Target, a type II toxin-antitoxin system RelE/ParE family toxin: MIRSFANKQTKNVFLGIREKTVPDHLVTRARAKLDRINYAKELRDLNTPTGNRLERLVGVREERYSIRVSRGWRICFTWKDGDALNVDLNNHYK

Starting antibody Fv, heavy and light variable domains: VH: QVQLQQSGPELEKPGASVKISCKASGYDFEIYFMNWVKQSHGKSLEWIGLIDPDDDETSYNQKFRGKATLTVDKSSSTAYMDLLSLTSEDSAVYFCARGDLHTDSLAYWGSGTPVTVSS VL: DIELTQSPAIMSASPGEKVTMTCSASSSIWNVHWYQQKSGTSPKRWIYDTSKLASGVPGRFSGSGSGNSYSLTISSVEAEDDATYYCQQNFRDVVTFGSGTKVEIK

This is the structural model for those sequences.
């Protein structure tokens, strides 16, 4: 279950509130993936659907992961005891 | 009203290449992955790979790397698959199939493109 | 890769009979999806996420299962159910299909 968001943009996308800085077709995908994170029971559930490319982020103390939304766009989150924390939809360039 | 319209049957010689098209209509082409599936004589289905039309990123079944190449043309809402260096083992019906956002199922399937490779 | 074994490979049934076919995975998986394919046509999504009927699928169809073992049941077969049924799974971005169960209606 998602317990916290890193910023208002990510929370608004999850809640279906318009974000002008996120293209509409990316919002559709991002909401689907945020829903997936919210209902995931185990981290491995996030290996699906195809194309998530679940990765563990290196160089951080927390157990932090990312899944792909599109080129340059990912959702990052900390995974703890079945919960997702500090969930962050961002466009870090590869 | 989702439709996936595939190009017609192909008859080719060993060593040739073929390009199969899949024209999508009735939805926003950039939102959903396009998958490709092979159906051989024994009625088995094999997943070849997929392409993300938003950014051209691909994922392949390892068996088909080097054999199949997936591309899209966003302006025409068309996905393509190139099959290289054809052999008799490539004789099959090839389907495009649109993915879904909430499930791993293949929601809509194309009409299929028969490819026959003869000596 | 995860192998999906479908059983039986071929079966015959008369109209009104209950039919059950199975899809067994070589290791535990998350879900199976089922596709119906009639001779000379494309597969159609039939059942997804193990038990959800695709749009237009008759209520006589049902899906169930978990872990390694999944099934498709037709409570009372009809002539139009004459087809091959394929199961499919997706694990770690590897998509696998079963070999199919061909249902022949007399």
């Amino acid at each position: 279950m998602i317990r916290s968001f890193a910023n208002k943009q990510t929370k608004n996308v999850f809640l279906g509130i318009r974000e002008k800085t996120v293209p509409d077709h990316l919002v559709t995908r991002a909401r689907a993936k945020l829903d997936r994170i919210n209902y995931a029971k185990e981290l491995r559930d996030l290996n699906t659907p195809t194309g998530n490319r679940l990765e563990r982020l290196v160089g951080v103390r927390e157990e932090r992961y990312s899944i792909r939304v599109s080129r340059g766009w990912r959702i990052c989150f900390t995974w703890k005891d079945g919960d997702a924390l500090n969930v962050d939809l961002n466009n870090h360039y590869k | 009203q989702v439709q996936l319209q595939q190009s017609g049957p192909e008859l080719e010689k060993p060593g040739a290449s073929v390009k199969i098209s899949c024209k999508a209509s009735g939805y926003d082409f950039e939102i959903y992955f396009m998958n490709w599936v092979k159906q051989s004589h024994g009625k088995s289905l094999e997943w070849i790979g997929l392409i993300d039309p938003d950014d051209d990123e691909t994922s392949y079944n390892q068996k088909f790397r080097g054999k199949a190449t997936l591309t899209v043309d966003k302006s025409s809402s068309t996905a393509y698959m190139d099959l290289l260096s054809l052999t008799s083992e490539d004789s099959a019906v090839y389907f495009c199939a649109r993915g879904d956002l909430h499930t791993d199922s293949l929601a809509y399937w194309g009409s299929g493109t028969p490819v026959t490779v003869s000596s | 890769d995860i192998e999906l074994t479908q059983s039986p490979a071929i079966m015959s049934a008369s109209p009104g009979e209950k039919v059950t076919m199975t899809c067994s995975a070589s290791s535990s998986i998350w879900n199976v999806h089922w596709y119906q394919q009639k001779s000379g046509t494309s597969p159609k999504r039939w059942i997804y996420d193990t038990s959800k009927l695709a749009s237009g699928v008759p209520g006589r169809f049902s899906g169930s299962g978990s872990g390694n073992s999944y099934s498709l049941t037709i409570s009372s077969v009809e002539a139009e159910d004459d087809a091959t049924y394929y199961c499919q799974q997706n694990f770690r971005d590897v998509v696998t299909f079963g070999s199919g169960t061909k249902v022949e209606i007399k």

The site is rich in arginine. Target helices supply His25, Thr28, Arg29, Ala32 and Arg36, strands supply Arg68 and Ser70, and loops add Arg53 and Arg71. The heavy chain faces this basic surface, while the light chain faces the stretch from Arg44 to Gly51.

Numbering is sequential along each chain. Antibody residues are always marked heavy or light, and unmarked residues belong to the target. Every structure here is a model, and every verdict on binding is a prediction drawn from it, not a measurement.

## Round 1: heavy 55

Heavy D55E is predicted to leave binding about the same. In CDR-H2, heavy Asp55 forms a salt bridge with Arg68 and a hydrogen bond to the Arg71 backbone. The longer glutamate pairs with Arg71 instead, and heavy Asp52 loses its bridge to Arg68. The trade apparently gains nothing, so the starting design remains the running best.

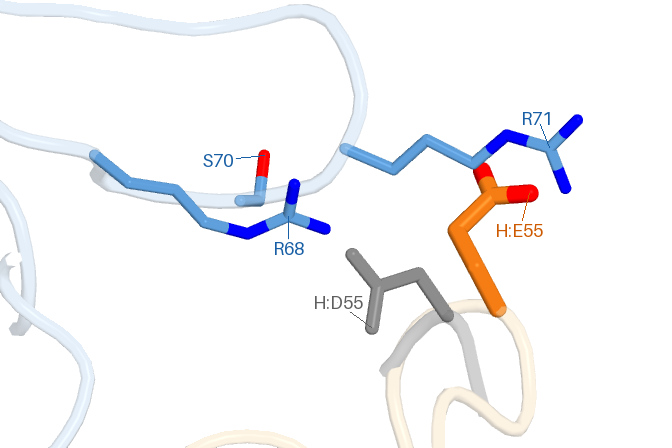
Heavy D55E near Arg68, Ser70 and Arg71, with the old side chain gray, the new one orange and target residues blue. Only one of the repeated predictions is pictured each time, with dashes for its possible hydrogen bonds; a bond that most other predictions lack is treated as absent in the text.

## Round 2: light 30

With light W30V, the antibody is predicted to bind more tightly. The CDR-L1 tryptophan lies against Asn47 and Thr48, whereas valine meets Asp45. The backbone of light Ser28 gains a hydrogen bond to Arg44, and heavy Leu101 reaches Thr28. Removing the bulky ring may let the Fv settle more closely. This design becomes the running best.

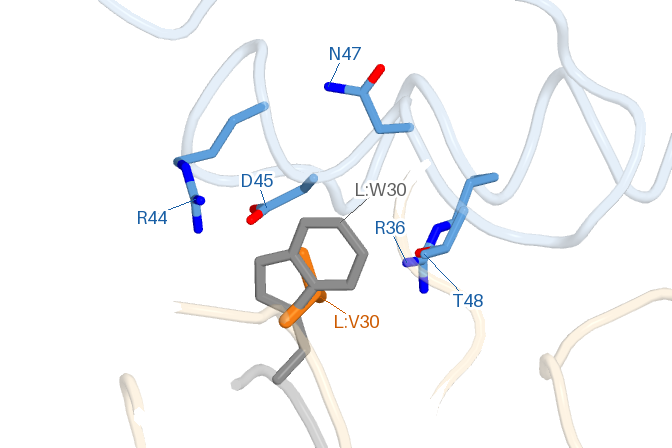
Light W30V with Arg44, Asp45, Asn47 and Thr48.

## Round 3: heavy 52, light 28 and 91

Together, heavy D52F, light S28Q and light F91Q are computed to be strongly unfavorable. The model cannot place the antibody reliably, so the new contacts are unknown. Beforehand, heavy Asp52 bridges Arg29 and Arg68, the light Ser28 backbone bonds to Arg44, and light Phe91 rests against Arg44 and Asn47. Removing the acid or the ring could be costly, but the effects cannot be separated. All three mutations are dropped.

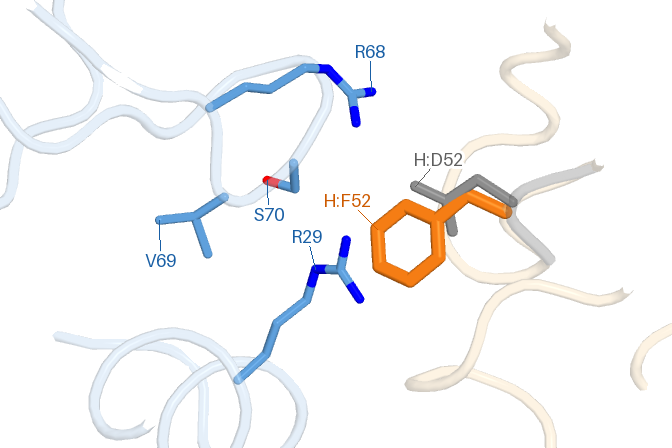
Heavy D52F with Arg29, Arg68 and Ser70.

## Round 4: heavy 102 and 104, light 92

The combination of heavy H102Y, heavy D104E and light R92K is expected to help. In CDR-H3, heavy Tyr102 retains the histidine's contact with Ala32 and adds a hydrogen bond from its backbone to Arg36. Heavy Glu104 stays against Pro49 but gives up the aspartate's contacts with Thr48 and Thr50. Light Lys92 touches Asn47 much as arginine does. Elsewhere, heavy Glu30 gains a salt bridge to Arg71. No single mutation can take the credit, and all three enter the running best.

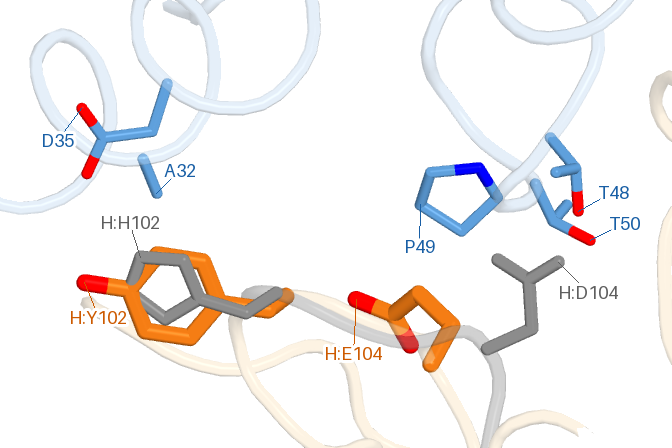
Heavy H102Y and D104E with Ala32, Asp35, Thr48, Pro49 and Thr50.

## Round 5: heavy 104, light 29 and 91

Heavy E104M, light I29L and light F91M yield a design predicted to bind far more weakly. Heavy Met104 still meets Pro49, and light Leu29, like isoleucine, only grazes Arg44. The clearest local change is in CDR-L3, where light Met91 fails to reproduce the ring's contact with Arg44 and Asn47. A flexible chain may be a poor substitute for a flat ring, though the other mutations could contribute. The running best stands.

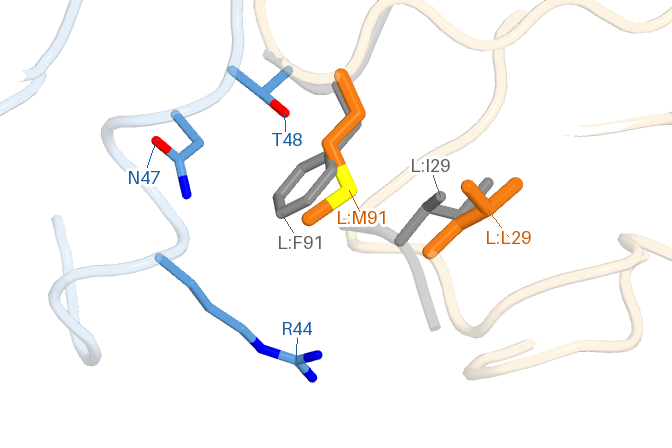
Light F91M and I29L with Arg44, Asn47 and Thr48.

## Round 6: heavy 103

Heavy T103S is expected to hurt. Threonine only brushes Pro49, and serine only brushes Arg36, so direct contacts explain little. Farther away, heavy Glu30 loses its bridge to Arg71, and heavy Asp52 and heavy Asp54 lose hydrogen bonds to Ser70. The branched threonine may help shape CDR-H3, and it is retained.

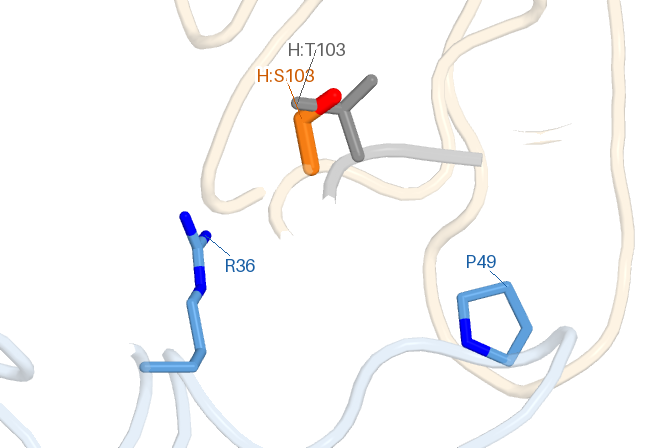
Heavy T103S with Arg36 and Pro49.

## Round 7: heavy 54

Heavy D54M is computed to be favorable. The aspartate hydrogen-bonds to His25 and Ser70 and pairs with Arg71. Methionine gives these up to lie against His25 and Arg29, while heavy Asp28 gains a hydrogen bond to His25.

Even a basic surface offers nonpolar contact, through histidine rings and the carbon stems of arginines. The mutation also thins a cluster of acids and ends a close approach between positively charged heavy Lys74 and Arg71. Any of these effects may contribute. Heavy Met54 joins the running best.

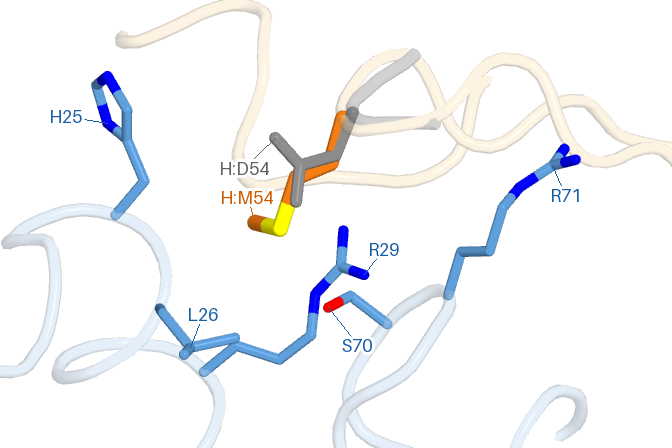
Heavy D54M with His25, Leu26, Arg29, Ser70 and Arg71.

## Round 8: heavy 57 and 104, light 93

Combining heavy E57D, heavy E104W and light D93A is expected to hurt badly. Heavy Asp57 preserves the salt bridges to Arg53 and Arg68. Heavy Trp104 spreads from Pro49 over Thr50 and Gly51, while light Ala93 loses the aspartate's hydrogen bond to the Gly51 backbone and most of its contact with Thr50. The added bulk and the lost polar bond are both plausible causes. None of the mutations is kept.

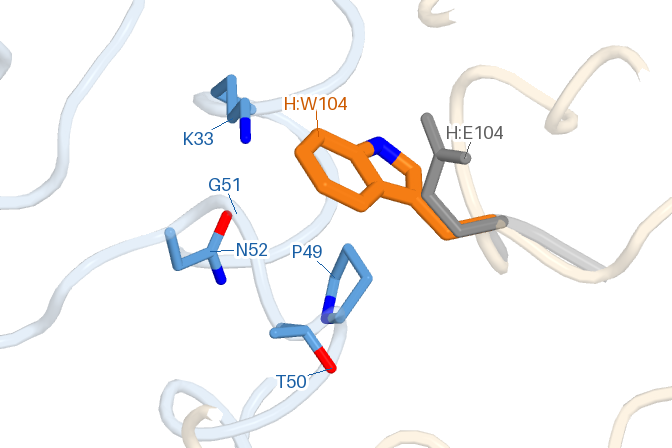
Heavy E104W with Lys33, Pro49, Thr50 and Gly51.

## Round 9: heavy 32 and 50, light 90

Much weaker binding is predicted for heavy Y32Q, heavy L50N and light N90I. Heavy Gln32, like tyrosine, hardly reaches Arg29, and heavy Asn50 loses the leucine's close fit against Thr50. Light Ile90 remains, like asparagine, in faint contact around Thr48 and Thr50. Light Ser28 and light Phe91 also let go of Arg44, suggesting a shift of the light chain that cannot be assigned to one mutation. The running best is unchanged.

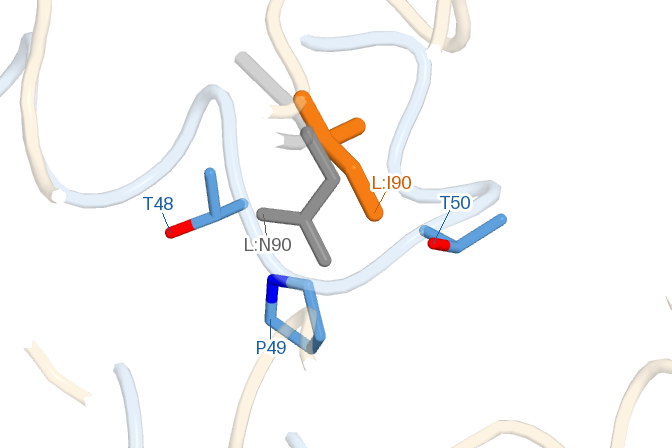
Light N90I with Thr48, Pro49 and Thr50.

## Round 10: heavy 28

Heavy D28I is computed to be roughly neutral. In CDR-H1, the aspartate's hydrogen bond to His25 gives way to nonpolar contact with the same residue. Either interaction seems to serve, and heavy Asp28 stays.

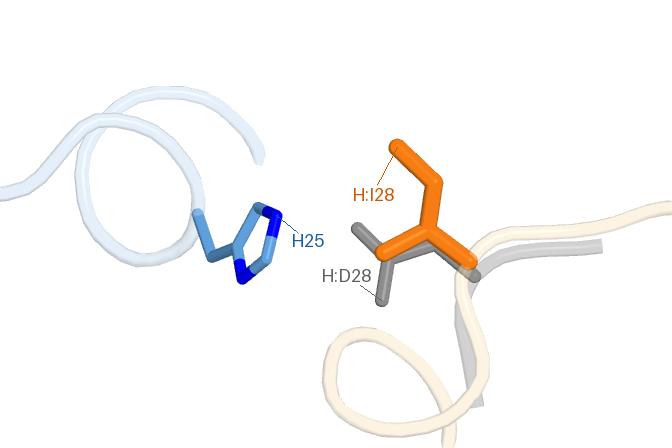
Heavy D28I beside His25.

## Round 11: heavy 30

For heavy E30I, predicted binding hardly moves. The hydrogen bond to Arg29 comes from this position's backbone, so it survives the swap. Isoleucine adds contact with His25 without an evident benefit, and the running best keeps heavy Glu30.

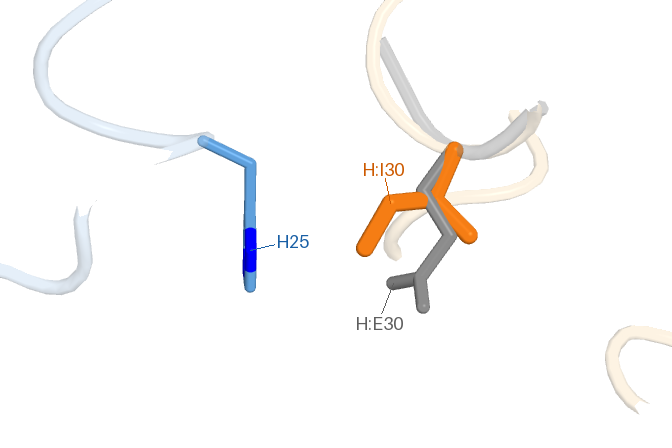
Heavy E30I beside His25.

## Round 12: light 29, 90 and 91

Light I29Q, N90L and F91S are computed to be highly unfavorable as a set. Light Gln29 remains at the fringe of Arg44, and light Leu90 gains contact with Pro49. Light Ser91, however, has no lasting contact to replace the ring's hold on Arg44 and Asn47. This echoes round 5, although light Ile29 changes in both rounds and could share the blame. The set is discarded.

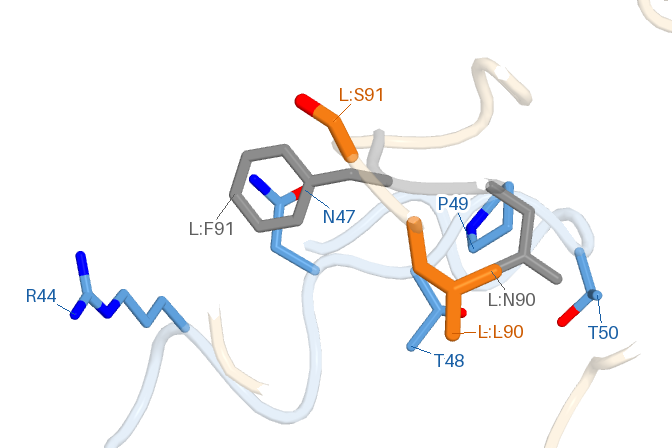
Light N90L and F91S with Arg44, Asn47, Pro49 and Thr50.

## Round 13: light 29

On its own, light I29E is predicted to make the antibody bind far more weakly. Glutamate forms a salt bridge with Arg44, which isoleucine scarcely reaches. Yet light Val30 loses Asp45, light Phe91 loses Arg44, and heavy Tyr102 loses Ala32. The isoleucine probably supports the shape of CDR-L1, a role that would also fit rounds 5 and 12. A new salt bridge need not repay the disturbance to its neighbors, and light Ile29 is retained.

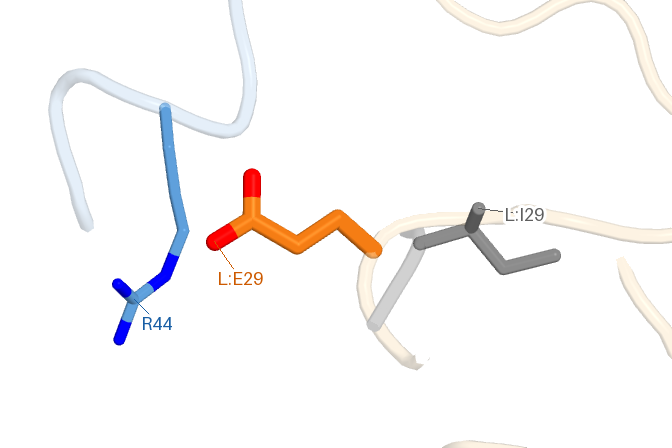
Light I29E beside Arg44.

## Round 14: heavy 52

Heavy D52Y is expected to hurt. Tyrosine lies against Arg29 and Ser70 but cannot replace the aspartate's salt bridges to Arg29 and Arg68. Heavy Glu30 and heavy Met54 also lose their contacts with Arg29. A small acid seems to suit this spot between arginines better than a ring, consistent with round 3. Heavy Asp52 stays.

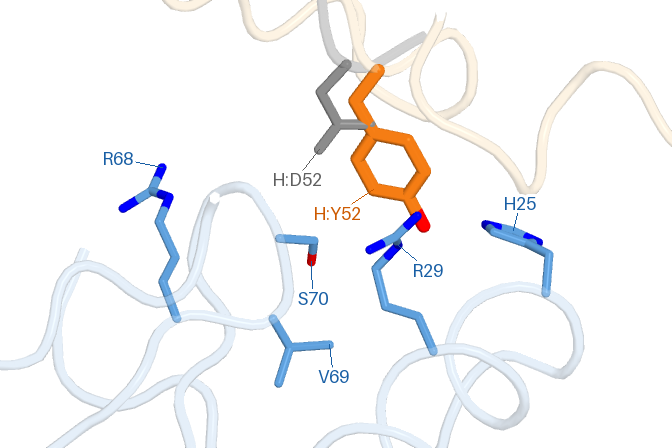
Heavy D52Y with Arg29, Arg68 and Ser70.

## Round 15: light 90, 91 and 92

A large loss in binding is predicted for light N90Y, F91S and K92F. No dependable arrangement of the complex emerges, so new contacts cannot be read. In the running best, light Asn90 skims the stretch from Asn47 to Thr50, and light Phe91 and light Lys92 both meet Asn47. Rewriting these consecutive positions may disrupt the fit of CDR-L3, and the mutations are dropped.

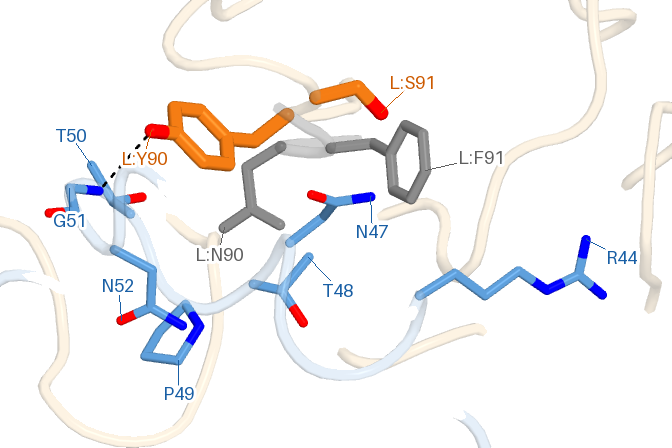
Light N90Y and F91S with Arg44, Asn47, Thr48, Pro49 and Thr50.

## Round 16: heavy 57 and 102, light 29

Heavy E57N, heavy Y102E and light I29W are together computed to be very unfavorable. Heavy Asn57 still reaches Arg53 and Arg68, but without salt bridges. Heavy Glu102 loses the backbone bond to Arg36 and puts a negative charge near Asp35, where tyrosine fits without repulsion. Light Trp29 adds contact with Arg44 but replaces the isoleucine that seems to support its loop. Each could be costly, and the running best holds.

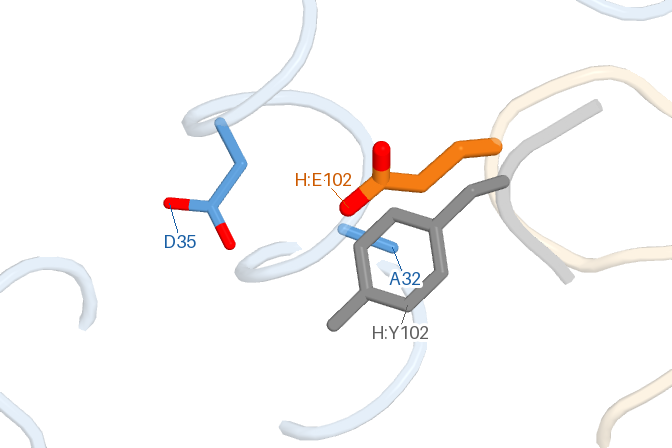
Heavy Y102E with Ala32 and Asp35.

## Round 17: heavy 30, light 91 and 94

With heavy E30I, light F91Y and light V94P, the antibody is predicted to bind more tightly. Heavy Ile30 again meets His25 and keeps the backbone bond to Arg29. Light Tyr91 preserves the ring, trades contact with Arg44 for Thr48, and hydrogen-bonds to Asn47. Light Pro94, like valine, has no stable target contact, though it may stiffen CDR-L3. Heavy Glu104 gains a salt bridge to Lys33.

Since heavy E30I alone is neutral in round 11, the gain probably involves the light mutations, whose contributions remain unresolved. All three pass into the running best.

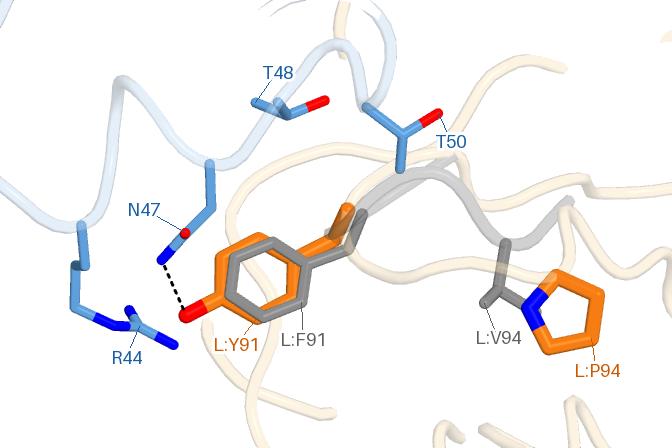
Light F91Y and V94P with Arg44, Asn47, Thr48 and Thr50.

## Round 18: heavy 33

Heavy F33L is expected to make little difference. By now the phenylalanine only skims Arg29, Gly51 and Arg68, and leucine only skims Arg29. There seems to be little contact to lose, and heavy Phe33 stays.

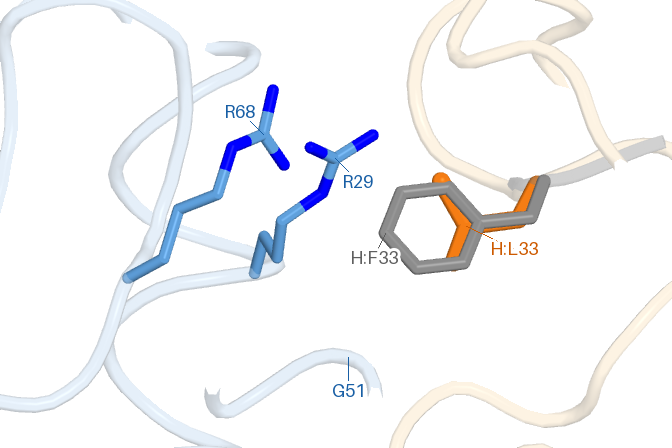
Heavy F33L with Arg29, Gly51 and Arg68.

## The resulting design

The best design overall comes from round 17. It carries heavy E30I, D54M, H102Y and D104E, with light W30V, F91Y, R92K and V94P. It is predicted to bind far more tightly than the starting antibody, and its interface is modeled with confidence.

Final sequence: VH: QVQLQQSGPELEKPGASVKISCKASGYDFIIYFMNWVKQSHGKSLEWIGLIDPMDDETSYNQKFRGKATLTVDKSSSTAYMDLLSLTSEDSAVYFCARGDLYTESLAYWGSGTPVTVSS VL: DIELTQSPAIMSASPGEKVTMTCSASSSIVNVHWYQQKSGTSPKRWIYDTSKLASGVPGRFSGSGSGNSYSLTISSVEAEDDATYYCQQNYKDPVTFGSGTKVEIK

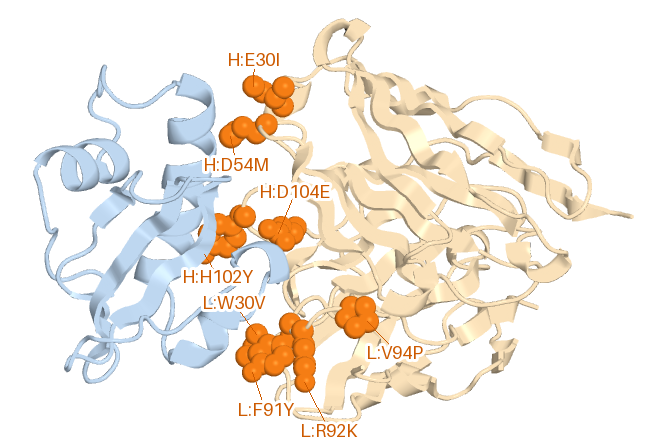
The final complex, with the target pale blue, the antibody pale orange and side chains that differ from the start shown as orange spheres.

## What the predictions favor

The predictions favor acids at heavy 52, 55 and 57, facing Arg29, Arg53, Arg68 and Arg71, with the clearest evidence for heavy Asp52. Beside them, heavy Met54, heavy Ile31 and heavy Leu101 provide nonpolar cover for the helix from His25 to Ala32. Heavy 28 and 30 accept either an acid or isoleucine. In CDR-H3, the favored design places heavy Tyr102 against Asp35 and Arg36 and heavy Glu104 by Lys33 and Pro49, although neither is tested alone.

On the light chain, the models prefer compact valine to tryptophan at position 30. Mutations made in combination also point to an aromatic ring at light 91 against Asn47, and to small polar residues at light 90 and 93 that can hydrogen-bond around Thr48 and Thr50.

The changes to avoid are a ring in place of heavy Asp52, probably an acid near Asp35, and replacement of light Ile29 or heavy Thr103. These last residues hardly touch the target, yet predicted binding falls when they change, perhaps because they hold their loops in shape.